# Lecture Notes: Substitutions at a PIN Domain Interface

The target is a PIN domain-containing protein from Actinomycetota; the sequence shown may be only one of its domains.

Target sequence: MSVPRVVLDSGVVDLAETDQEFRWVVRDLVEGGWEAVIPTVVLAEAVTGRPTDAPVNRAVKRLGTKDTDQAMARRAGQLRSGAERAKTRRVPSGIDAIVAAHAADAGAGVVFTTDPVDLRRLLADFPQIAVERP

Starting binder, a 94-residue minibinder: MKRILTIDELIEILKRRRDRLPEDFQEELDKLIEELEKNKDDFPDFTITDDTAESFAVLQAVLLQAYGKEPSVRVKLLFVWLFSLVMEEVEEEE

Predicted starting complex, target first:
């Protein structure tokens, strides 16, 4: 089994630096061998061009980012289509689907998000990937 | 792969892998191990396979029963971590 991943969506990237308890949780996981993943595309939502970007920049410096190749992007599309068919007319965003794909690529893990509803829909077939608020 | 685990085997795996966890996770694991040891007869043997979702669900059910209450985020993370460690051990045996 691959190493477990801790994946951060756009709403929690800055909190990984500013929320002391959340920062410690992420640190504990990484020191325990988990791979921290900030998908590069998440910055399109997390960065504002304002001074409040400082903690986003610090999180990126400390944890890095992970690009999405074509295979992963296609997998994101498959997860998104599965979530669309399951229920409501509201389709999860492409960025949420990419976040979910990065998480699903690991054998176990967690996605941290401020809004778990769409990610839980995308990851319905992956109960070994927890979806939690910080 | 197909691996049938008894509760005794699960406990031994968890004990062998305990030091992979940070101290506060180790303390919570110790409580789980104590409950598993006390209540061994309450748990059937269970199966770990290549179906990751099903294998996690089976292990999670055992851990939830042993924990006995609604898990916090940290306890949910512990369950995910323990699953990863159990899978690592089972794969190394093969």
């Amino acid at each position: 089994m691959s190493v477990p991943r801790v994946v951060l969506d756009s709403g929690v990237v800055d909190l990984a630096e500013t929320d002391q308890e959340f920062r410690w949780v992420v640190r504990d996981l990484v020191e325990g061998g988990w791979e921290a993943v900030i998908p590069t595309v998440v910055l399109a939502e997390a960065v504002t061009g304002r001074p409040t970007d400082a903690p986003v920049n610090r999180a990126v410096k400390r944890l890095g980012t992970k690009d999405t190749d074509q295979a992963m992007a296609r997998r994101a599309g498959q997860l998104r289509s599965g979530a669309e068919r399951a229920k409501t007319r509201r389709v999860p965003s492409g960025i949420d689907a990419i976040v979910a794909a990065h998480a699903a690529d690991a054998g176990a893990g967690v996605v941290f998000t401020t809004d778990p509803v769409d990610l839980r829909r995308l990851l319905a077939d992956f109960p070994q990937i927890a979806v939690e608020r910080p | 792969m197909k691996r049938i685990l008894t509760i005794d085997e699960l406990i031994e795996i968890l004990k062998r892998r305990r030091d992979r966890l940070p101290e506060d996770f180790q303390e919570e694991l110790d409580k789980l191990i104590e409950e598993l040891e006390k209540n061994k007869d309450d748990f059937p043997d269970f199966t770990i396979t290549d179906d990751t979702a099903e294998s996690f669900a089976v292990l999670q059910a055992v851990l939830l029963q042993a924990y006995g209450k609604e898990p916090s985020v940290r306890v949910k993370l512990l369950f995910v971590w323990l699953f990863s460690l159990v899978m690592e051990e089972v794969e190394e045996e093969e």

All structures and binding outcomes below are computer predictions; none was measured in a laboratory.

## Trial 1: D24R, V73K, E88D

The D24R, V73K, E88D variant, set against the baseline (here the starting design), was predicted to be a stronger binder of the target. On binder helix 2, Asp24 had sat near the target's Asp28, two negative charges together; Arg24 formed a salt bridge there instead. On helix 4, Lys73 kept Val73's packing on the target's Glu132 and added hydrogen bonds to the backbone of Arg133 and Pro134. Asp88 gained one to the backbone of Met1, where Glu88 had no steady contact. Replacing repulsion with attraction probably helped, though the three shares cannot be separated. This variant became the baseline.

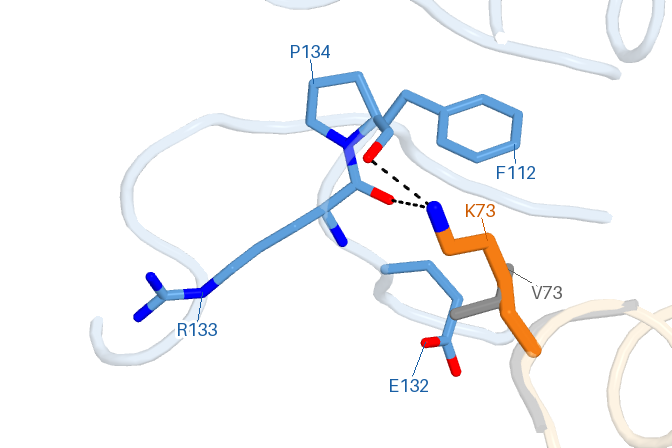
V73K on the binder, with the old side chain in gray, the new one in orange, and the target's Phe112, Glu132, Arg133 and Pro134 in blue. Throughout, dashed lines are the polar contacts of just the one model drawn; only those that persist from model to model count as bonds in the text.

## Trial 2: F56H, F83R

F56H, F83R vs. the baseline: far weaker, by prediction. Phe56 on helix 3 had packed on the target's Pro127 and Gln128; His56 kept only Gln128 and hydrogen-bonded to the backbone of Gly107. Phe83 on helix 4 had covered Met1 and Gln128; Arg83 was left with a hydrogen bond to Gln128's backbone. Polar side chains probably suit these greasy contacts poorly. The binder's Met87 also lost its packing on Met1. The baseline stayed.

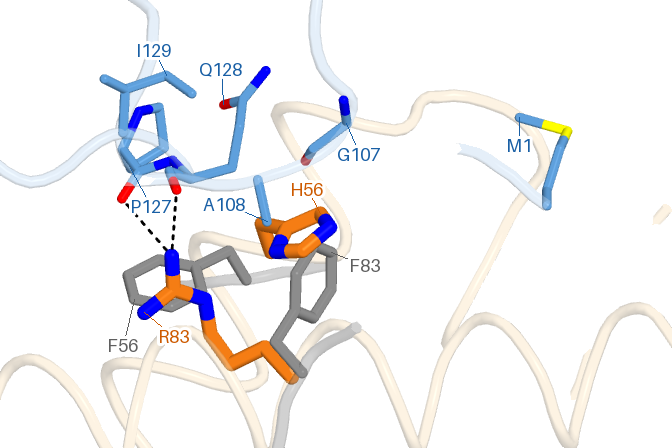
F83R and F56H, near the target's Met1, Gly107, Ala108, Pro127, Gln128 and Ile129.

## Trial 3: R20N, L77F, F83E

Looking at R20N, L77F and F83E, the predicted binding verdict was strongly unfavorable. In the baseline, helix 1's Arg20 made only slight contact with the target's Gly32, while on helix 4 Leu77 packed on Val110 and Phe83 on Met1 and Gln128. The variant's placement was too uncertain for its new contacts to be read. A negative charge at position 83, in place of a hydrophobic ring, is a plausible contributor, but nothing isolates it. The baseline was unchanged.

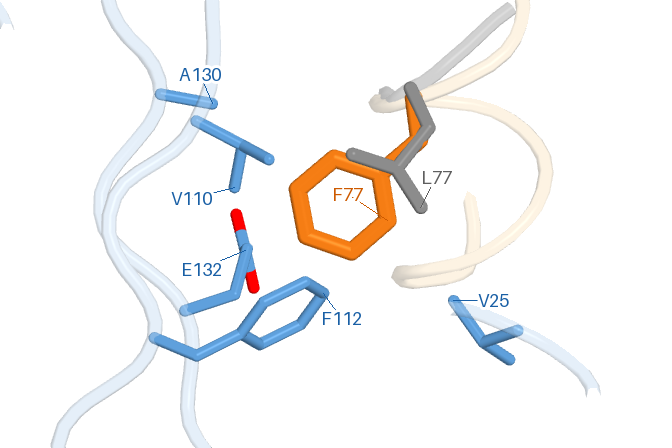
L77F laid onto the earlier design's pose, near the target's Val25, Val110, Phe112, Ala130 and Glu132.

## Trial 4: A53Q, F56M

The predicted binding outcome for A53Q, F56M, with the baseline as the point of comparison, was a large loss. Both positions lie on helix 3. Ala53 had packed on the target's Pro127; Gln53 kept that contact, and added packing on Asp125 and a hydrogen bond to its backbone. Met56 still packed on Pro127 and Gln128, as Phe56 had. The listed contacts therefore do not explain the loss. One possibility is that the larger Gln53 fit poorly where alanine had been. The baseline stood.

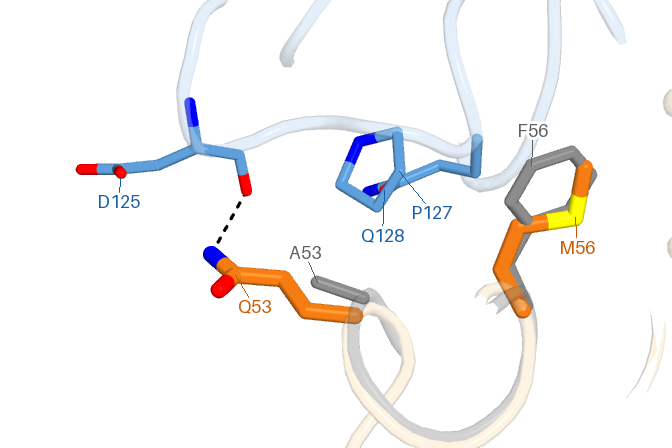
A53Q and F56M, near the target's Asp125, Pro127 and Gln128.

## Trial 5: P22G, K73M, R74Y

The P22G, K73M, R74Y variant, set against the baseline, was predicted to be a weaker binder of the target. Pro22, in a loop, had packed on the target's Asp28; Gly22 scarcely reached it, and the binder's Arg24 lost its salt bridge to the same residue. On helix 4, Met73 gave up Lys73's backbone hydrogen bonds but packed on Phe112, Glu132 and Pro134. Tyr74 made only slight contact with Val25, much as Arg74 had with Glu21. Glycine, lacking a side chain, may have thinned the contact at Asp28, but the cause remains open. The baseline was kept.

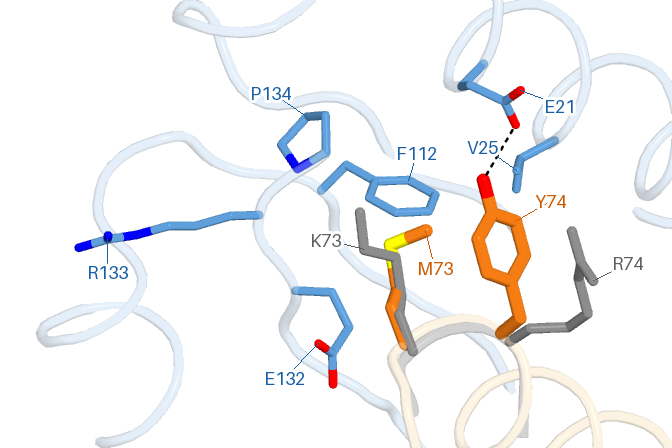
K73M and R74Y, near the target's Glu21, Val25, Phe112, Glu132, Arg133 and Pro134.

## Trial 6: A53I, K76E, S84D

A53I, K76E, S84D vs. the baseline: far weaker, by prediction. The baseline's Ala53 packed on the target's Pro127, while on helix 4 Lys76 formed a salt bridge with Glu132 and Ser84 packed on Pro4. No reliable placement emerged for the variant, so its contacts are unknown. Reversing the charge at position 76 would swap attraction to Glu132 for repulsion, a likely factor among three simultaneous substitutions. The baseline did not change.

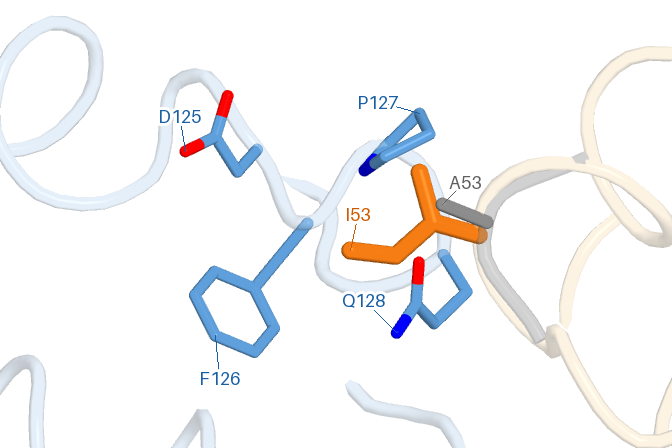
A53I laid onto the earlier design's pose, near the target's Asp125, Phe126, Pro127 and Gln128.

## Trial 7: F56H, D88L, E91V

Looking at F56H, D88L and E91V, the predicted binding verdict was strongly unfavorable. Phe56 had packed on the target's Pro127 and Gln128. Near the end of helix 4, Asp88 and Glu91 had each hydrogen-bonded to Met1's backbone, and Glu91 had also packed on Met1. The new pose was too uncertain to interpret. Leucine and valine cannot make those side-chain hydrogen bonds, which may have contributed alongside the loss of Phe56. The baseline remained.

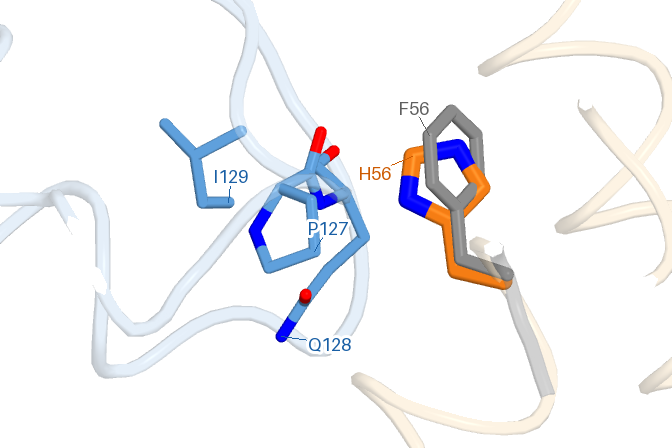
F56H laid onto the earlier design's pose, near the target's Pro127, Gln128 and Ile129.

## Trial 8: F83L, M87V

The predicted binding outcome for F83L, M87V, with the baseline as the point of comparison, was a large loss. Both positions are on helix 4. Phe83 had packed on the target's Met1 and Gln128; Leu83 only grazed them and Ala108. Val87 still packed on Met1, as Met87 had, but the binder's Glu91 no longer did. The smaller side chains may have filled this area less well, though the pair was not separated. The baseline was retained.

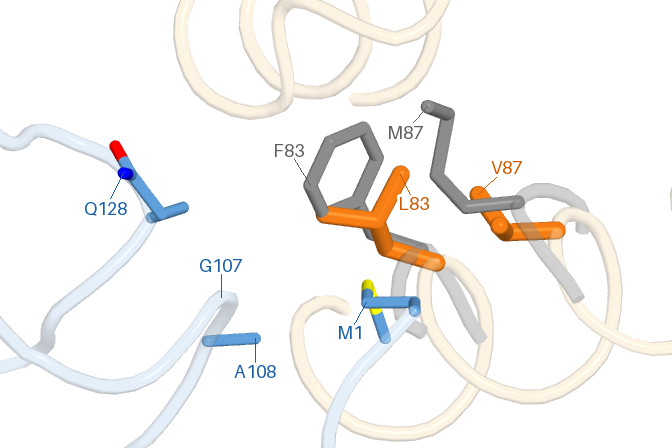
F83L and M87V, near the target's Met1, Gly107, Ala108 and Gln128.

## Trial 9: W81M, S84T

The W81M, S84T variant, set against the baseline, was predicted to be a far weaker binder of the target. On helix 4, Trp81 had packed on the target's Leu29, Gly32 and Trp34; Met81 kept only Leu29. Thr84 packed on Pro4, as Ser84 had, and also on Met1. The binder's Phe83 lost its packing on Met1. Losing tryptophan's broad aromatic surface is the likelier cause, since position 84 gained contact. The baseline stayed in place.

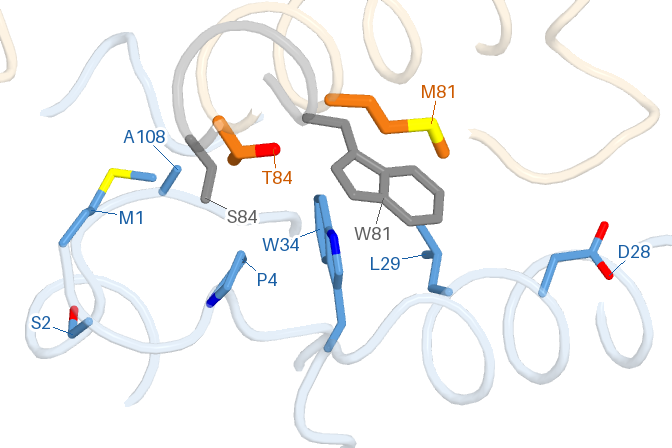
W81M and S84T, near the target's Met1, Ser2, Pro4, Asp28, Leu29, Trp34 and Ala108.

## Trial 10: F56I, K76E

F56I, K76E vs. the baseline: far weaker, by prediction. Phe56 had packed on the target's Pro127 and Gln128, and Lys76 had paired with Glu132. The variant's pose was not dependable enough to show replacement contacts. As in Trial 6, a glutamate at position 76 would face a like charge on Glu132; isoleucine also lacks phenylalanine's flat ring. The two effects cannot be divided. The baseline carried on.

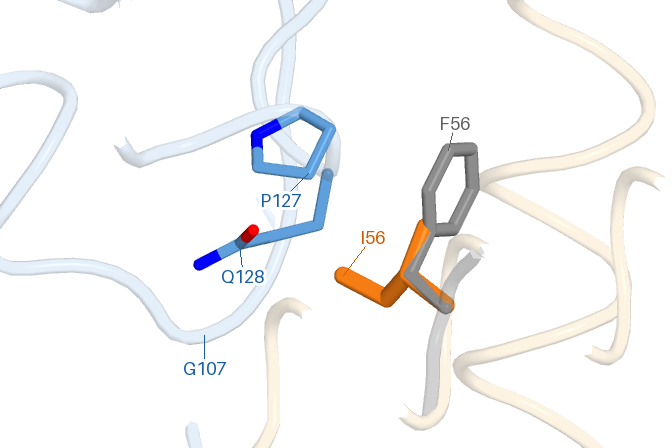
F56I laid onto the earlier design's pose, near the target's Gly107, Pro127 and Gln128.

## Trial 11: L77I, S84V

Looking at L77I and S84V, the predicted binding verdict was favorable. On helix 4, Ile77 packed on the target's Val110, as Leu77 had, and also on Phe112. Val84 kept Ser84's packing on Pro4 and added Met1. The binder's Lys73 gained packing on Pro134, and Lys76 on Glu132, although Lys76 also came near the like-charged Arg120. Valine is more hydrophobic than serine, which probably suits Met1 and Pro4; the share owed to each substitution is unknown. This variant became the new baseline.

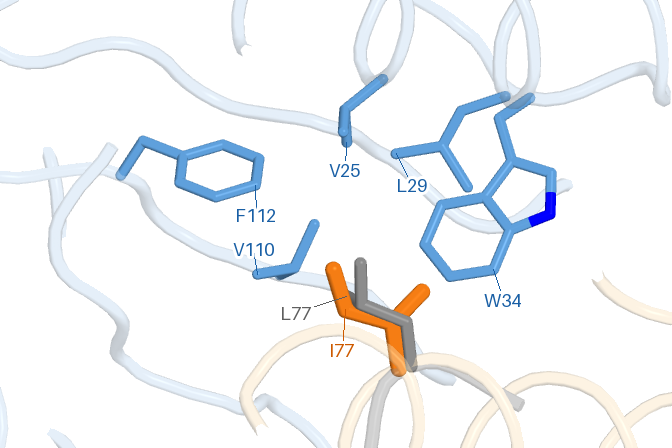
L77I, near the target's Val25, Leu29, Trp34, Val110 and Phe112.

## Trial 12: P22A, A57R, R74Y

The predicted binding outcome for P22A, A57R, R74Y, with the baseline as the point of comparison, was a loss. Ala22 still packed on the target's Asp28, as Pro22 had. Arg57 on helix 3 and Tyr74 on helix 4 replaced residues without steady contacts: Arg57 packed on Pro127, while Tyr74 packed on Glu21 and Val25 and hydrogen-bonded to Glu21. Yet the binder's Lys76 lost its packing on Glu132. The added contacts do not explain the loss; perhaps the bulkier Tyr74 disturbed its surroundings. The baseline held.

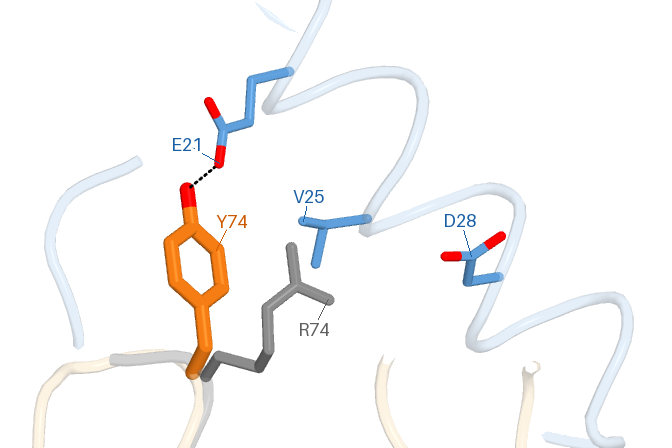
R74Y, near the target's Glu21, Val25 and Asp28.

## Trial 13: R24H, F83Q, E91M

The R24H, F83Q, E91M variant, set against the baseline, was predicted to be a far weaker binder of the target. Arg24 had by now only brushed the target's Glu21 and Trp24; His24 hydrogen-bonded to Asp28. Gln83 lost Phe83's packing on Met1 and Gln128, and Met91 lost Glu91's packing and hydrogen bond at Met1. Polar glutamine is probably a poor replacement for phenylalanine here, but the E91M loss came with it. The baseline stayed.

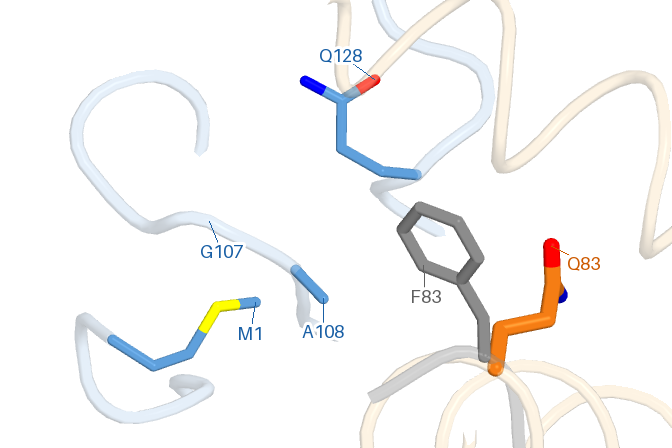
F83Q, near the target's Met1, Gly107, Ala108 and Gln128.

## Trial 14: R24V, F83L, E91D

R24V, F83L, E91D vs. the baseline: about equivalent, by prediction. Val24 touched the target's Asp28 only lightly. Leu83 kept Phe83's packing on Met1 but not on Gln128, and Asp91 kept Glu91's hydrogen bond to Met1's backbone without its packing. Each of the latter two preserved its predecessor's basic character, hydrophobic or acidic, which may be why little changed. Leu83 also held Met1 better than in Trial 8. With no gain, the baseline was not replaced.

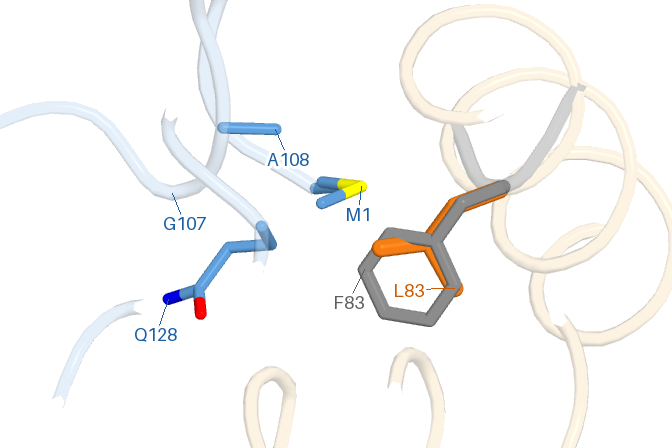
F83L, near the target's Met1, Gly107, Ala108 and Gln128.

## Trial 15: K73Y, D88S, E91R

Looking at K73Y, D88S and E91R, the predicted binding verdict was neutral. Tyr73 gave up Lys73's hydrogen bond to the target's Pro134 backbone but packed on Val25, Phe112, Glu132 and Pro134. Ser88 and Arg91 lost the hydrogen bonds to Met1's backbone that Asp88 and Glu91 had made. Tyrosine's large aromatic surface may have offset those losses. The baseline was kept.

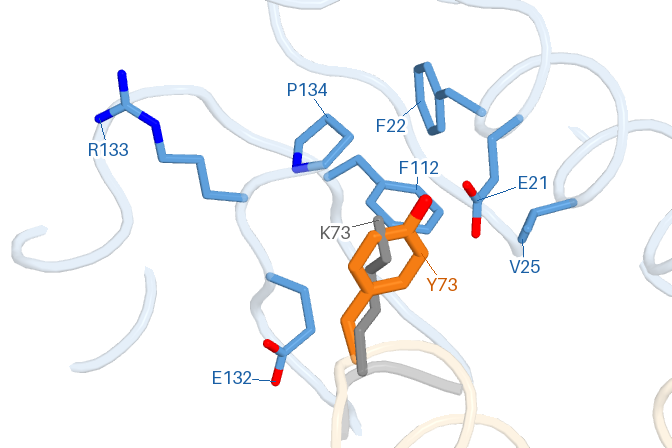
K73Y, near the target's Glu21, Phe22, Val25, Phe112, Glu132, Arg133 and Pro134.

## Trial 16: F56E, M87V, E91A

The predicted binding outcome for F56E, M87V, E91A, with the baseline as the point of comparison, was a large loss. Glu56 kept Phe56's packing on the target's Gln128 but lost Pro127. Val87 still packed on Met1, whereas Ala91 lost all of Glu91's steady contact there. A charged side chain is probably a poor match for Pro127, though the substitutions were not tested apart. The baseline persisted.

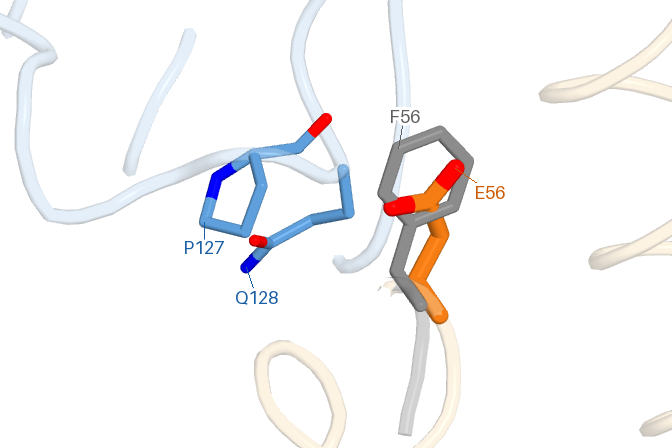
F56E, near the target's Pro127 and Gln128.

## Trial 17: D19G, R74Y

The D19G, R74Y variant, set against the baseline, was predicted to be a weaker binder of the target. Position 19, on helix 1, had no steady target contact before or after. Tyr74 gained packing on the target's Val25, but the binder's Lys76 lost its packing on Glu132. Glycine tends to loosen helices, which may have mattered; the contacts alone do not settle it. The baseline remained.

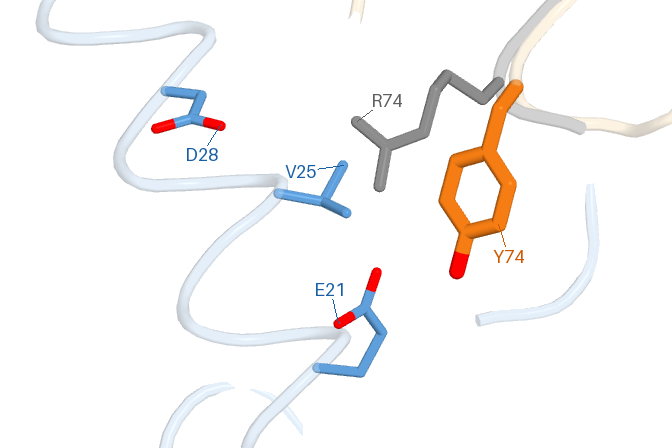
R74Y, near the target's Glu21, Val25 and Asp28.

## Trial 18: T52L, W81M

T52L, W81M vs. the baseline: weaker, by prediction. On helix 3, Leu52 exchanged Thr52's packing on the target's Gln128 for packing on Met1 and Gly107. Met81 again kept Leu29 but lost Gly32 and Trp34, as in Trial 9. Methionine's smaller, non-aromatic side chain probably covers this patch less well than tryptophan, although T52L may have contributed. The baseline was unchanged.

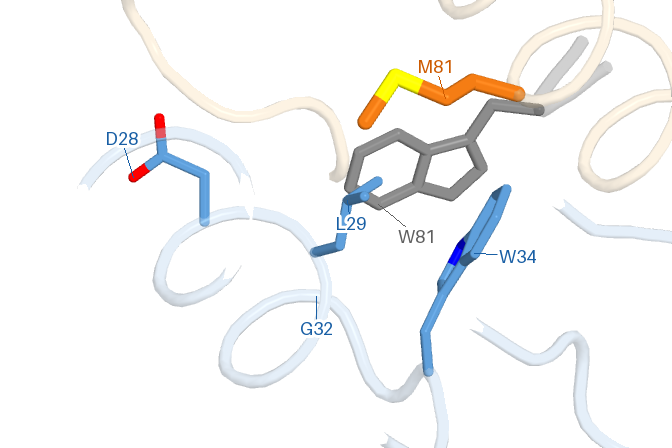
W81M, near the target's Asp28, Leu29, Gly32 and Trp34.

## Trial 19: A57R, R74Y

Looking at A57R and R74Y, the predicted binding verdict was unfavorable. Arg57 packed on the target's Pro127, and Tyr74 packed on Val25 and hydrogen-bonded to Glu21, while the binder's Lys76 again lost its packing on Glu132. This was Trial 12 without P22A, so that substitution was not needed for the predicted loss. Tyrosine's bulk may disturb the neighboring lysine, but A57R remains a possible cause. The baseline was kept.

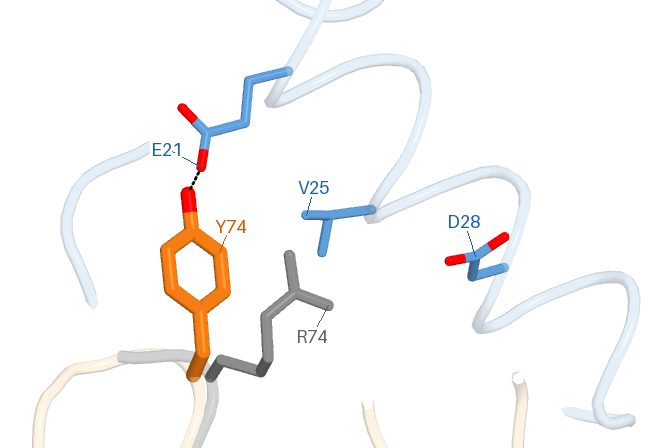
R74Y, near the target's Glu21, Val25 and Asp28.

## The final design

The best design overall was the Trial 11 variant, carrying D24R, V73K, L77I, S84V and E88D. It was predicted to bind far more strongly than the starting design.

Final binder sequence: MKRILTIDELIEILKRRRDRLPERFQEELDKLIEELEKNKDDFPDFTITDDTAESFAVLQAVLLQAYGKEPSKRVKILFVWLFVLVMDEVEEEE

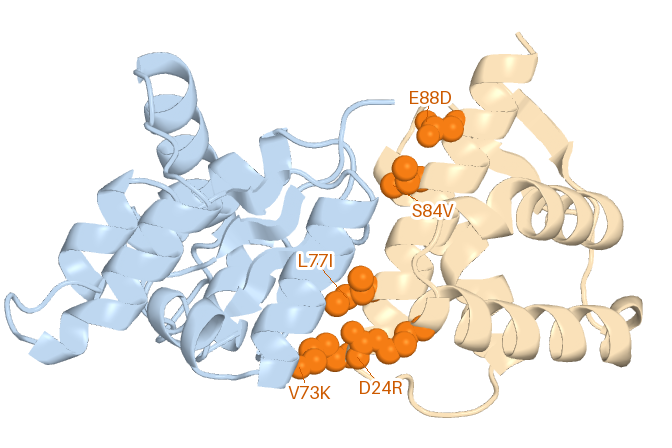
The whole final complex, with the target in pale blue, the binder in pale orange, and the side chains that differ from the start as orange spheres.

## What this target wants from a binder

The predictions favor a hydrophobic helical face with charges at its edges. On helix 4, Trp81 should stay: both methionine variants lost the contacts with the target's Gly32 and Trp34 and were predicted weaker. Position 83 wants a hydrophobic side chain. Arginine, glutamate and glutamine all appeared in much weaker variants, while leucine gave one large loss and one neutral result. Isoleucine at 77 and valine at 84 came with a gain, though only as a pair.

On helix 3, Phe56 is the safest choice against Pro127 and Gln128. Histidine, methionine, isoleucine and glutamate all accompanied large predicted losses, always with other substitutions. Ala53 is best left small, with the same caution.

Lys76 suits the target's Glu132, and glutamate there is best avoided. Position 73 is more forgiving: lysine came with a gain and tyrosine with a neutral result. Near Met1, acidic residues at 88 and 91 can hydrogen-bond to the backbone, but Trial 15 suggests that these bonds are not indispensable.

Finally, new contacts are no guarantee. Tyr74 often gained them, yet every variant carrying it was predicted weaker, though never tested alone.